Substitutions in a minibinder against a bacterial response regulator

The target was a response regulator from a Cyclobacteriaceae bacterium, or possibly one domain of it.

Target sequence: MSKVLLVDDEEDICILLSQILAKEGFETTYVLNLEDARERLSTERYDSAFIDLNLPDGIGSQLIPLIKEKDSDTKVIVISAFDSGLAKASKEGADYLIKKPFSRSIVLSALNDLDLR

Starting binder: MSREEEYERLLEELRRLIREARERGVTPELARKAEDVKARIREVMGPGFTTQLMLHWEFLLEEYLERARQ

All structures and binding changes described here were computed, and none was measured.

The first candidate, H56W, was predicted to strengthen binding. In the binder's third helix, histidine had rested against target L16 and hydrogen-bonded to Q19. Tryptophan kept both contacts and also reached target D12 and I15, although binder F59 lost touch with L16. The larger ring probably helped by covering more of the target helix. This became the running best.

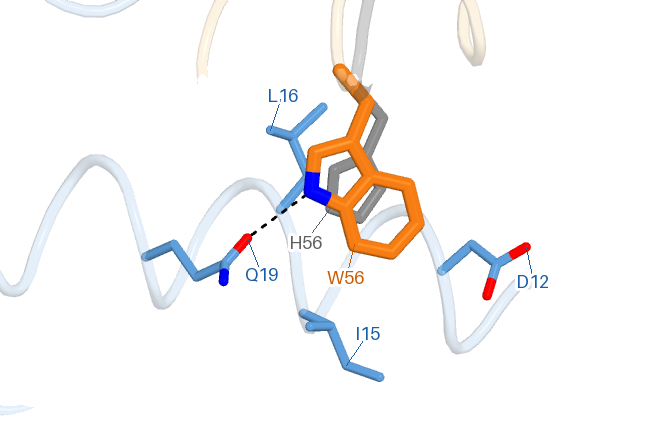
H56W beside target D12, I15, L16 and Q19, with the old side chain in gray, the new one in orange and target residues in blue. Only one of the repeated predictions is pictured each time, with dashes for its possible hydrogen bonds; a bond that most other predictions lack is treated as absent in the text.

R15D gave a large predicted loss. This arginine in the binder's first helix had formed a salt bridge with target D12, and with aspartate the complex could not be modelled reliably. A likely reason is that two negative charges now faced each other.

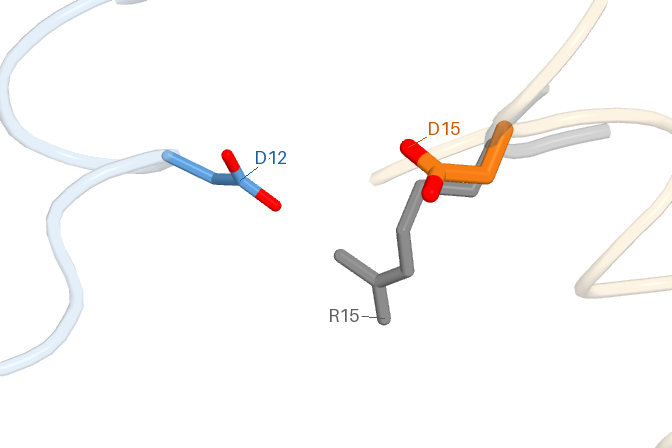
R15D with target D12.

With G48E + W56Y, the modelled interaction got stronger. Binder position 48, in a loop, made no consistent target contact before or after. Tyrosine at 56 gave up target I15 but kept D12, L16 and the hydrogen bond to Q19. Nearby, binder R22 gained a salt bridge to D12, L53 came against D12, and F59 recovered L16. The slimmer ring may have let its neighbours settle closer, though the two substitutions were not separated. Both entered the running best.

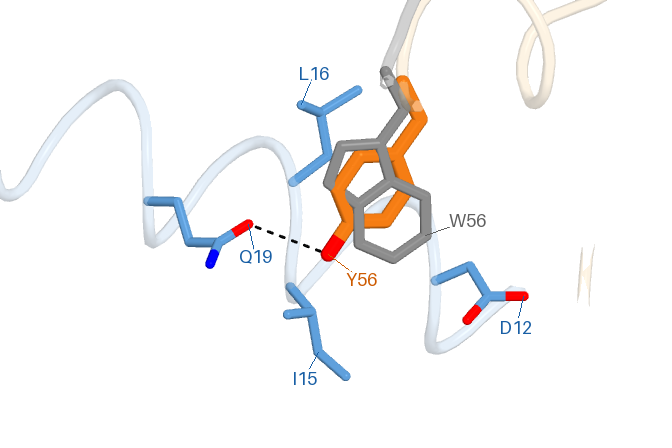
W56Y with target D12, I15, L16 and Q19.

F59W was predicted to weaken binding. Phenylalanine in the third helix had nestled against target L16, Q19, I20 and R104. Tryptophan kept these and added K23, and binder Q52 picked up L16. However, binder Y56 lost D12, and E63 no longer lay against K23. The extra bulk may have crowded its neighbours, so it was not kept.

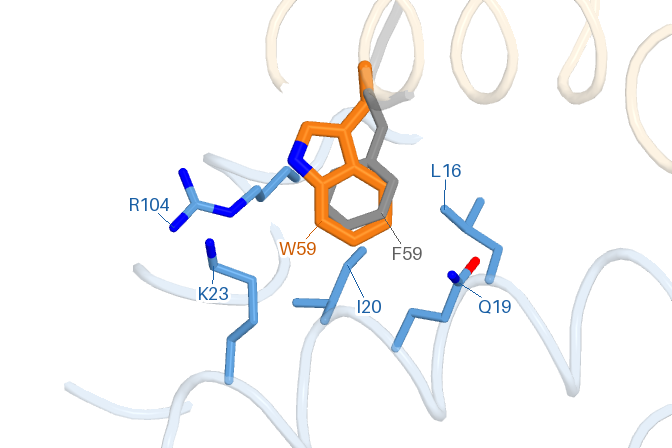
F59W with target L16, Q19, I20, K23 and R104.

The predicted effect of R22K + L55M was strongly negative. Binder R22 had paired with target D12 and leaned on I15, while L55 had covered the target loop at P101, F102 and S103. No dependable arrangement emerged afterward. Lysine keeps the charge but lacks arginine's broad hydrogen-bonding tip, and methionine is more flexible than leucine, so either could have mattered.

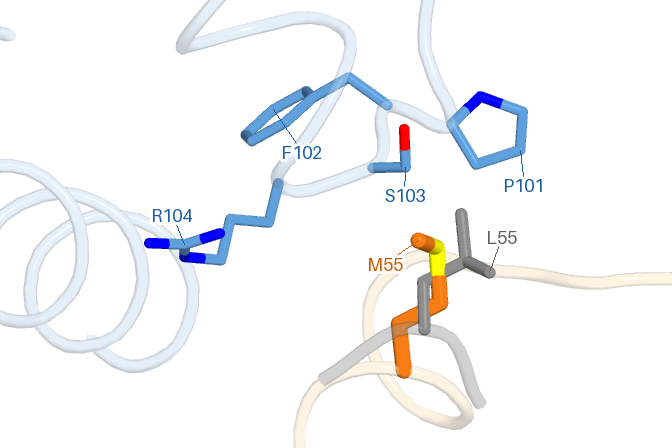
L55M with target P101, F102, S103 and R104.

R15E + E63D was predicted to be highly deleterious. Binder R15 and E63 had formed salt bridges with target D12 and K23, respectively, and the new binder's placement was uncertain. Glutamate at 15 would be expected to repel D12, while the shorter aspartate at 63 might fall short of K23. Their shares of the loss are unknown.

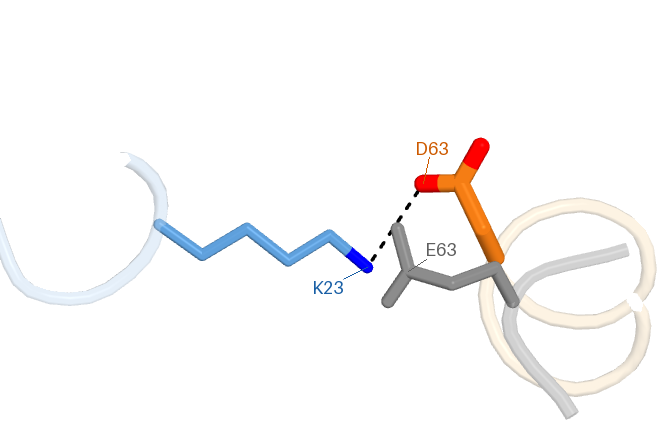
E63D with target K23.

For R15S + Y56W, the modelled interaction got much weaker. Serine at binder position 15 lost the bridge to target D12 and had no lasting contact in its place. Tryptophan at 56 regained I15 and kept its other contacts, but the links from binder R22 and L53 to D12 disappeared. With both arginine bridges gone, poor engagement of D12 is a plausible explanation, and both substitutions may have contributed.

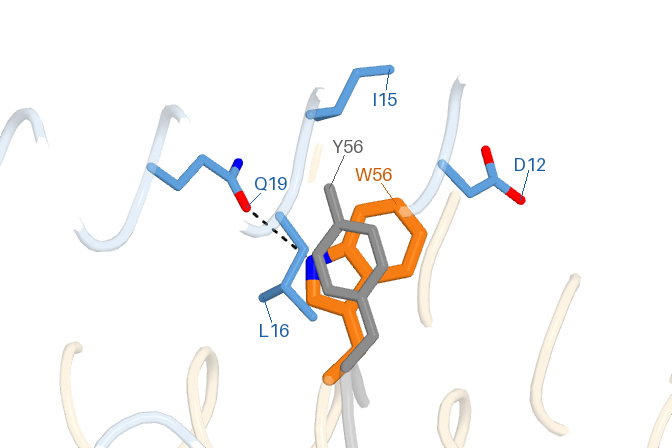
Y56W with target D12, I15, L16 and Q19.

L55A + Y56L brought a large predicted loss. Where leucine 55 had spanned target P101, F102 and S103, alanine only grazed F102. Leucine at 56 still met D12 and L16 but had no polar group to hydrogen-bond with Q19, and binder R22 lost its bridge to D12. Together, the smaller side chains appear to have thinned the middle of the interface.

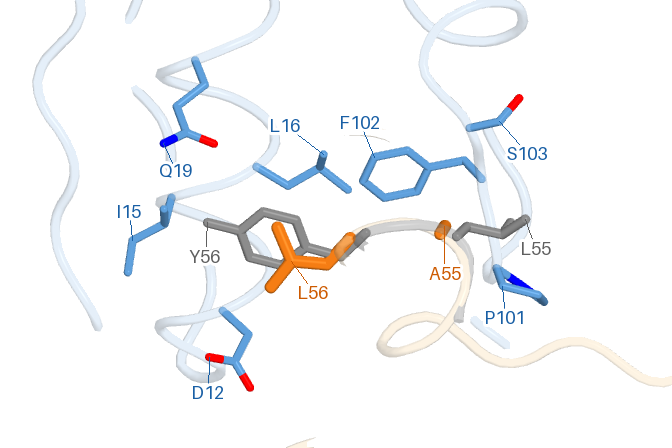
L55A and Y56L with target D12, I15, L16, Q19, P101, F102 and S103.

Q52E was predicted to weaken binding sharply. This glutamine in the third helix had fitted against target I13, P101 and F102 and hydrogen-bonded to the F102 backbone. With glutamate, no reliable complex was found. The two have nearly the same shape, which points to chemistry: glutamate cannot donate a hydrogen bond, and its charge is costly to bury among nonpolar groups.

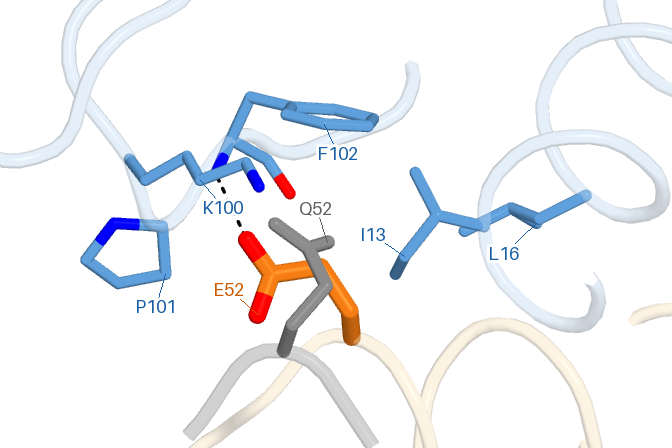
Q52E with target I13, L16, K100, P101 and F102.

F59Y produced a predicted gain. Tyrosine touched the same target residues as phenylalanine, namely L16, Q19, I20 and R104, so the contacts do not explain the improvement. Its hydroxyl may suit the polar rim of this patch without adding tryptophan's bulk. The running best now carried G48E, Y56 and Y59.

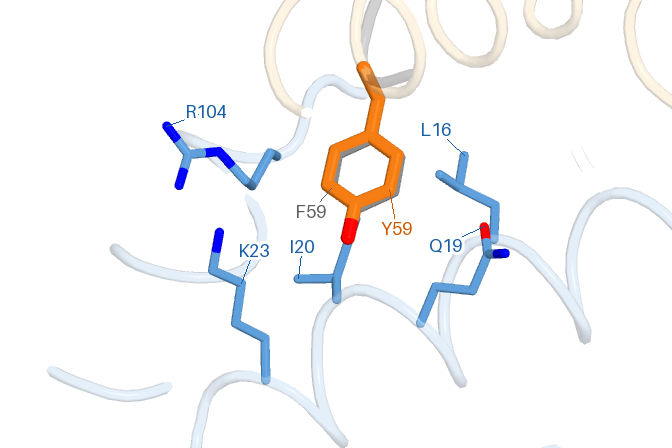
F59Y with target L16, Q19, I20, K23 and R104.

F49H + L65E was predicted to be roughly neutral. Neither binder position, 49 in a loop or 65 in the third helix, engaged the target consistently before or after. That probably explains why making both more polar mattered so little. The running best was unchanged.

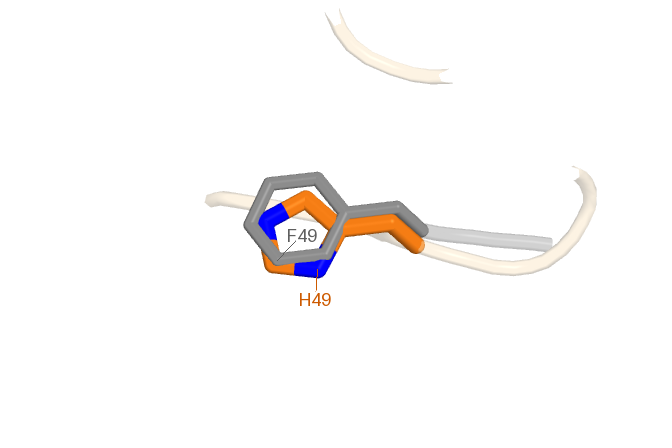
F49H, with no target residue close enough to be drawn.

With L60F, the modelled interaction got far weaker. Leucine in the third helix had only brushed target Q19, yet phenylalanine left the binder without a well-defined placement. So light a contact does not account for the result. The ring may have disturbed how the binder's own helices fit together.

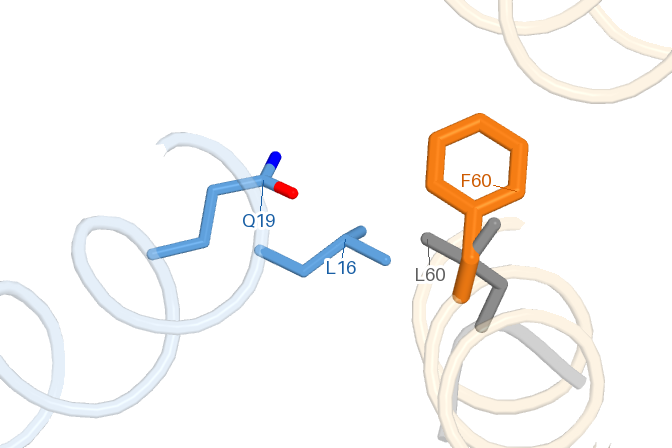
L60F with target L16 and Q19.

Q52D + L60G had a strongly negative predicted effect. The complex became uncertain, leaving no trustworthy counterpart to binder Q52's hydrogen bond with target F102 or L60's light touch on Q19. Aspartate is shorter than glutamine, charged and unable to donate that bond, while glycine tends to destabilize helices. Either could have been responsible.

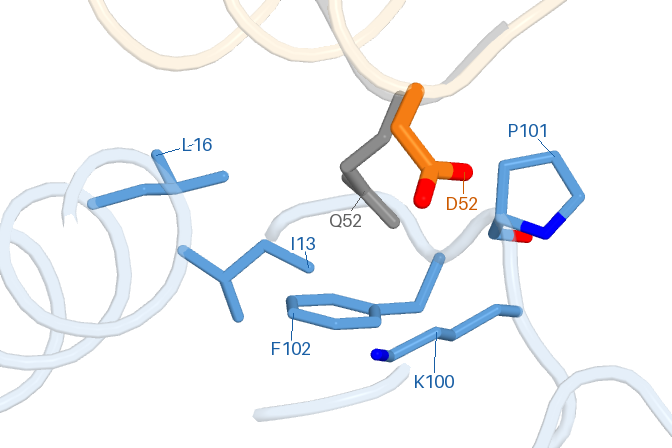
Q52D, with the variant laid onto the earlier design's pose, beside target I13, L16, K100, P101 and F102.

L60F + E66Q was predicted to be very deleterious. Binder L60 had skimmed target Q19, and E66, late in the third helix, had formed a salt bridge with K23 that neutral glutamine cannot make. Again the binder could not be placed with confidence. Since L60F had done this alone, the candidate said little about E66.

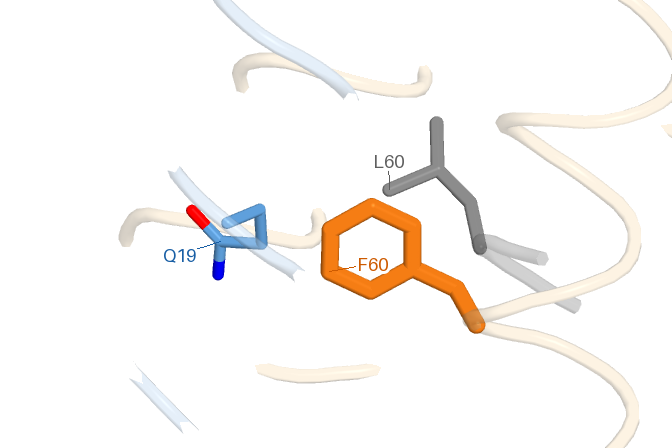
L60F with target Q19.

A large predicted loss followed Q52T + Y59R, and the new geometry was unreliable. Threonine may be too short to reach the target F102 backbone as binder Q52 had. Arginine at 59 replaced the ring lying across L16 and I20 and could have brought a positive charge near target R104. The two effects could not be told apart.

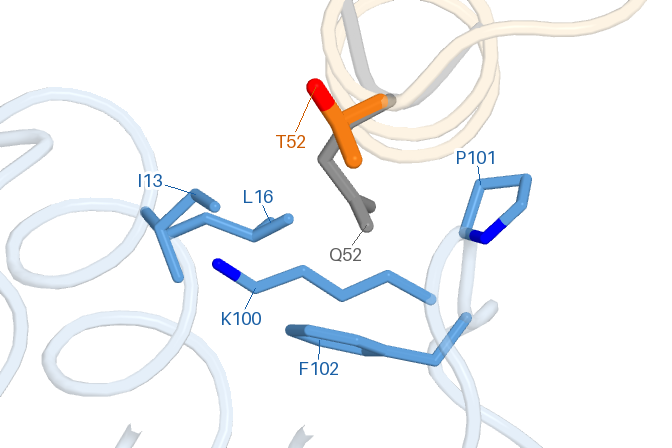
Q52T, with the variant laid onto the earlier design's pose, beside target I13, L16, K100, P101 and F102.

R22Y + L55F was predicted to weaken binding greatly, with no clear bound arrangement. Tyrosine lacks the charge that had paired binder R22 with target D12, and phenylalanine may be too bulky for L55's place against P101, F102 and S103. Neither substitution was tested alone.

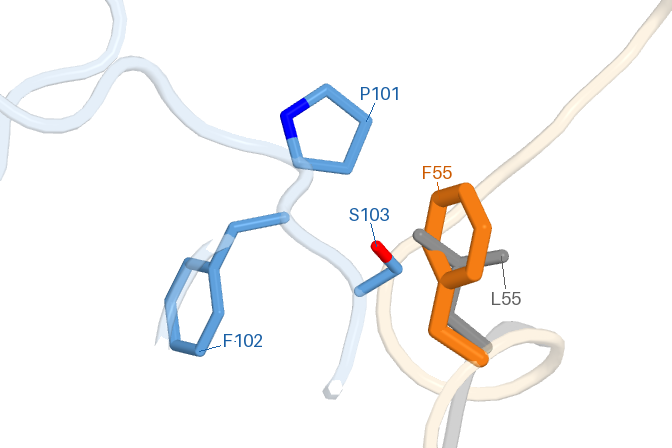
L55F with target P101, F102 and S103.

For Q52L + Y59F, the modelled interaction got much weaker and the binder's position was in doubt. Leucine at 52 could offer a nonpolar surface to target I13 and P101, but no hydrogen bond to F102. Phenylalanine at 59 had sat against L16 and I20 in earlier well-defined complexes, which casts suspicion on Q52L, although the return to F59 probably cost something too.

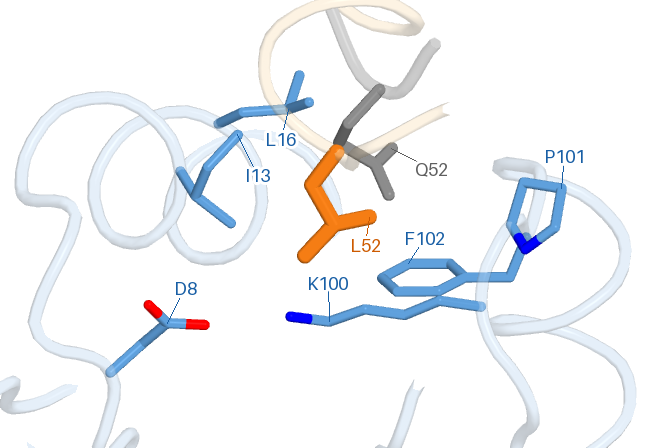
Q52L with target D8, I13, L16, K100, P101 and F102.

Y56H, restoring the starting residue, gave a large predicted loss. Tyrosine had lain against target D12, L16 and Q19. Histidine retained only L16 and the hydrogen bond to Q19, and binder R22 lost its bridge to D12. The hydrogen bond thus seems insufficient without a ring large enough to reach D12.

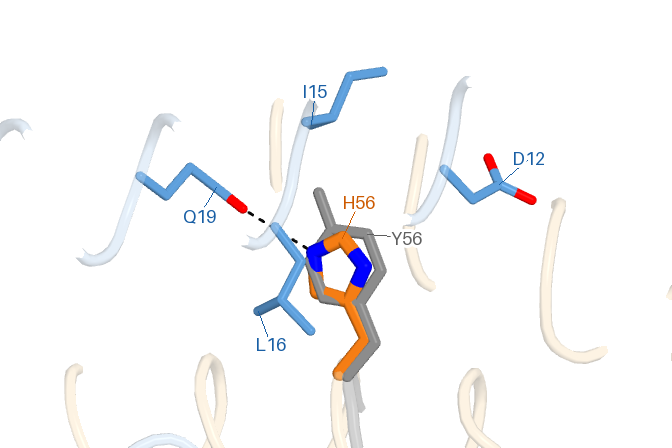
Y56H with target D12, I15, L16 and Q19.

The best design overall was the starting binder with G48E + H56Y + F59Y. It was predicted to bind far more strongly than the start, and its interface was modelled with confidence.

Final binder: MSREEEYERLLEELRRLIREARERGVTPELARKAEDVKARIREVMGPEFTTQLMLYWEYLLEEYLERARQ

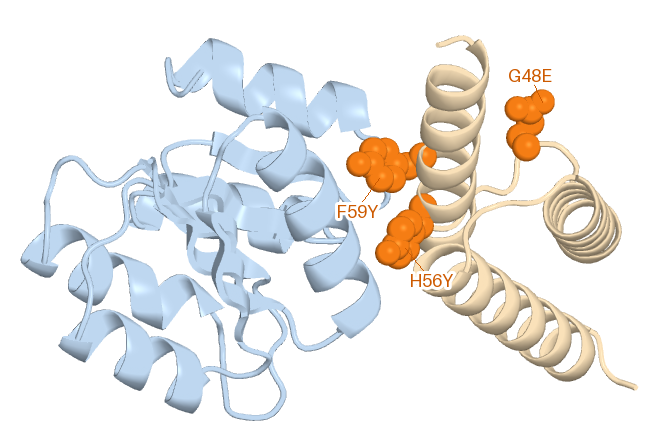
The whole final complex, with the target in pale blue, the binder in pale orange and the side chains that differ from the start as orange spheres.

Against this target, the predictions favor a helix that lays two tyrosines across the patch around target L16. Binder Y56 reaches D12 and hydrogen-bonds to Q19, while Y59 covers I20 and R104. Histidine appears too small at 56, and tryptophan too large at 59. At the target's P101 to S103 loop, they favor glutamine at binder position 52 for its backbone hydrogen bond, with leucine at 55 beside it.

They also favor complementary charges on either side: binder R15 and R22 facing target D12, with L53 alongside, and binder E63 and E66 facing K23. The evidence for positions 22, 55, 63 and 66 is less direct, since they changed only in pairs. The predictions argue against acidic residues at 15 or 52 and against phenylalanine at 60, where leucine seems to matter despite scarcely meeting the target.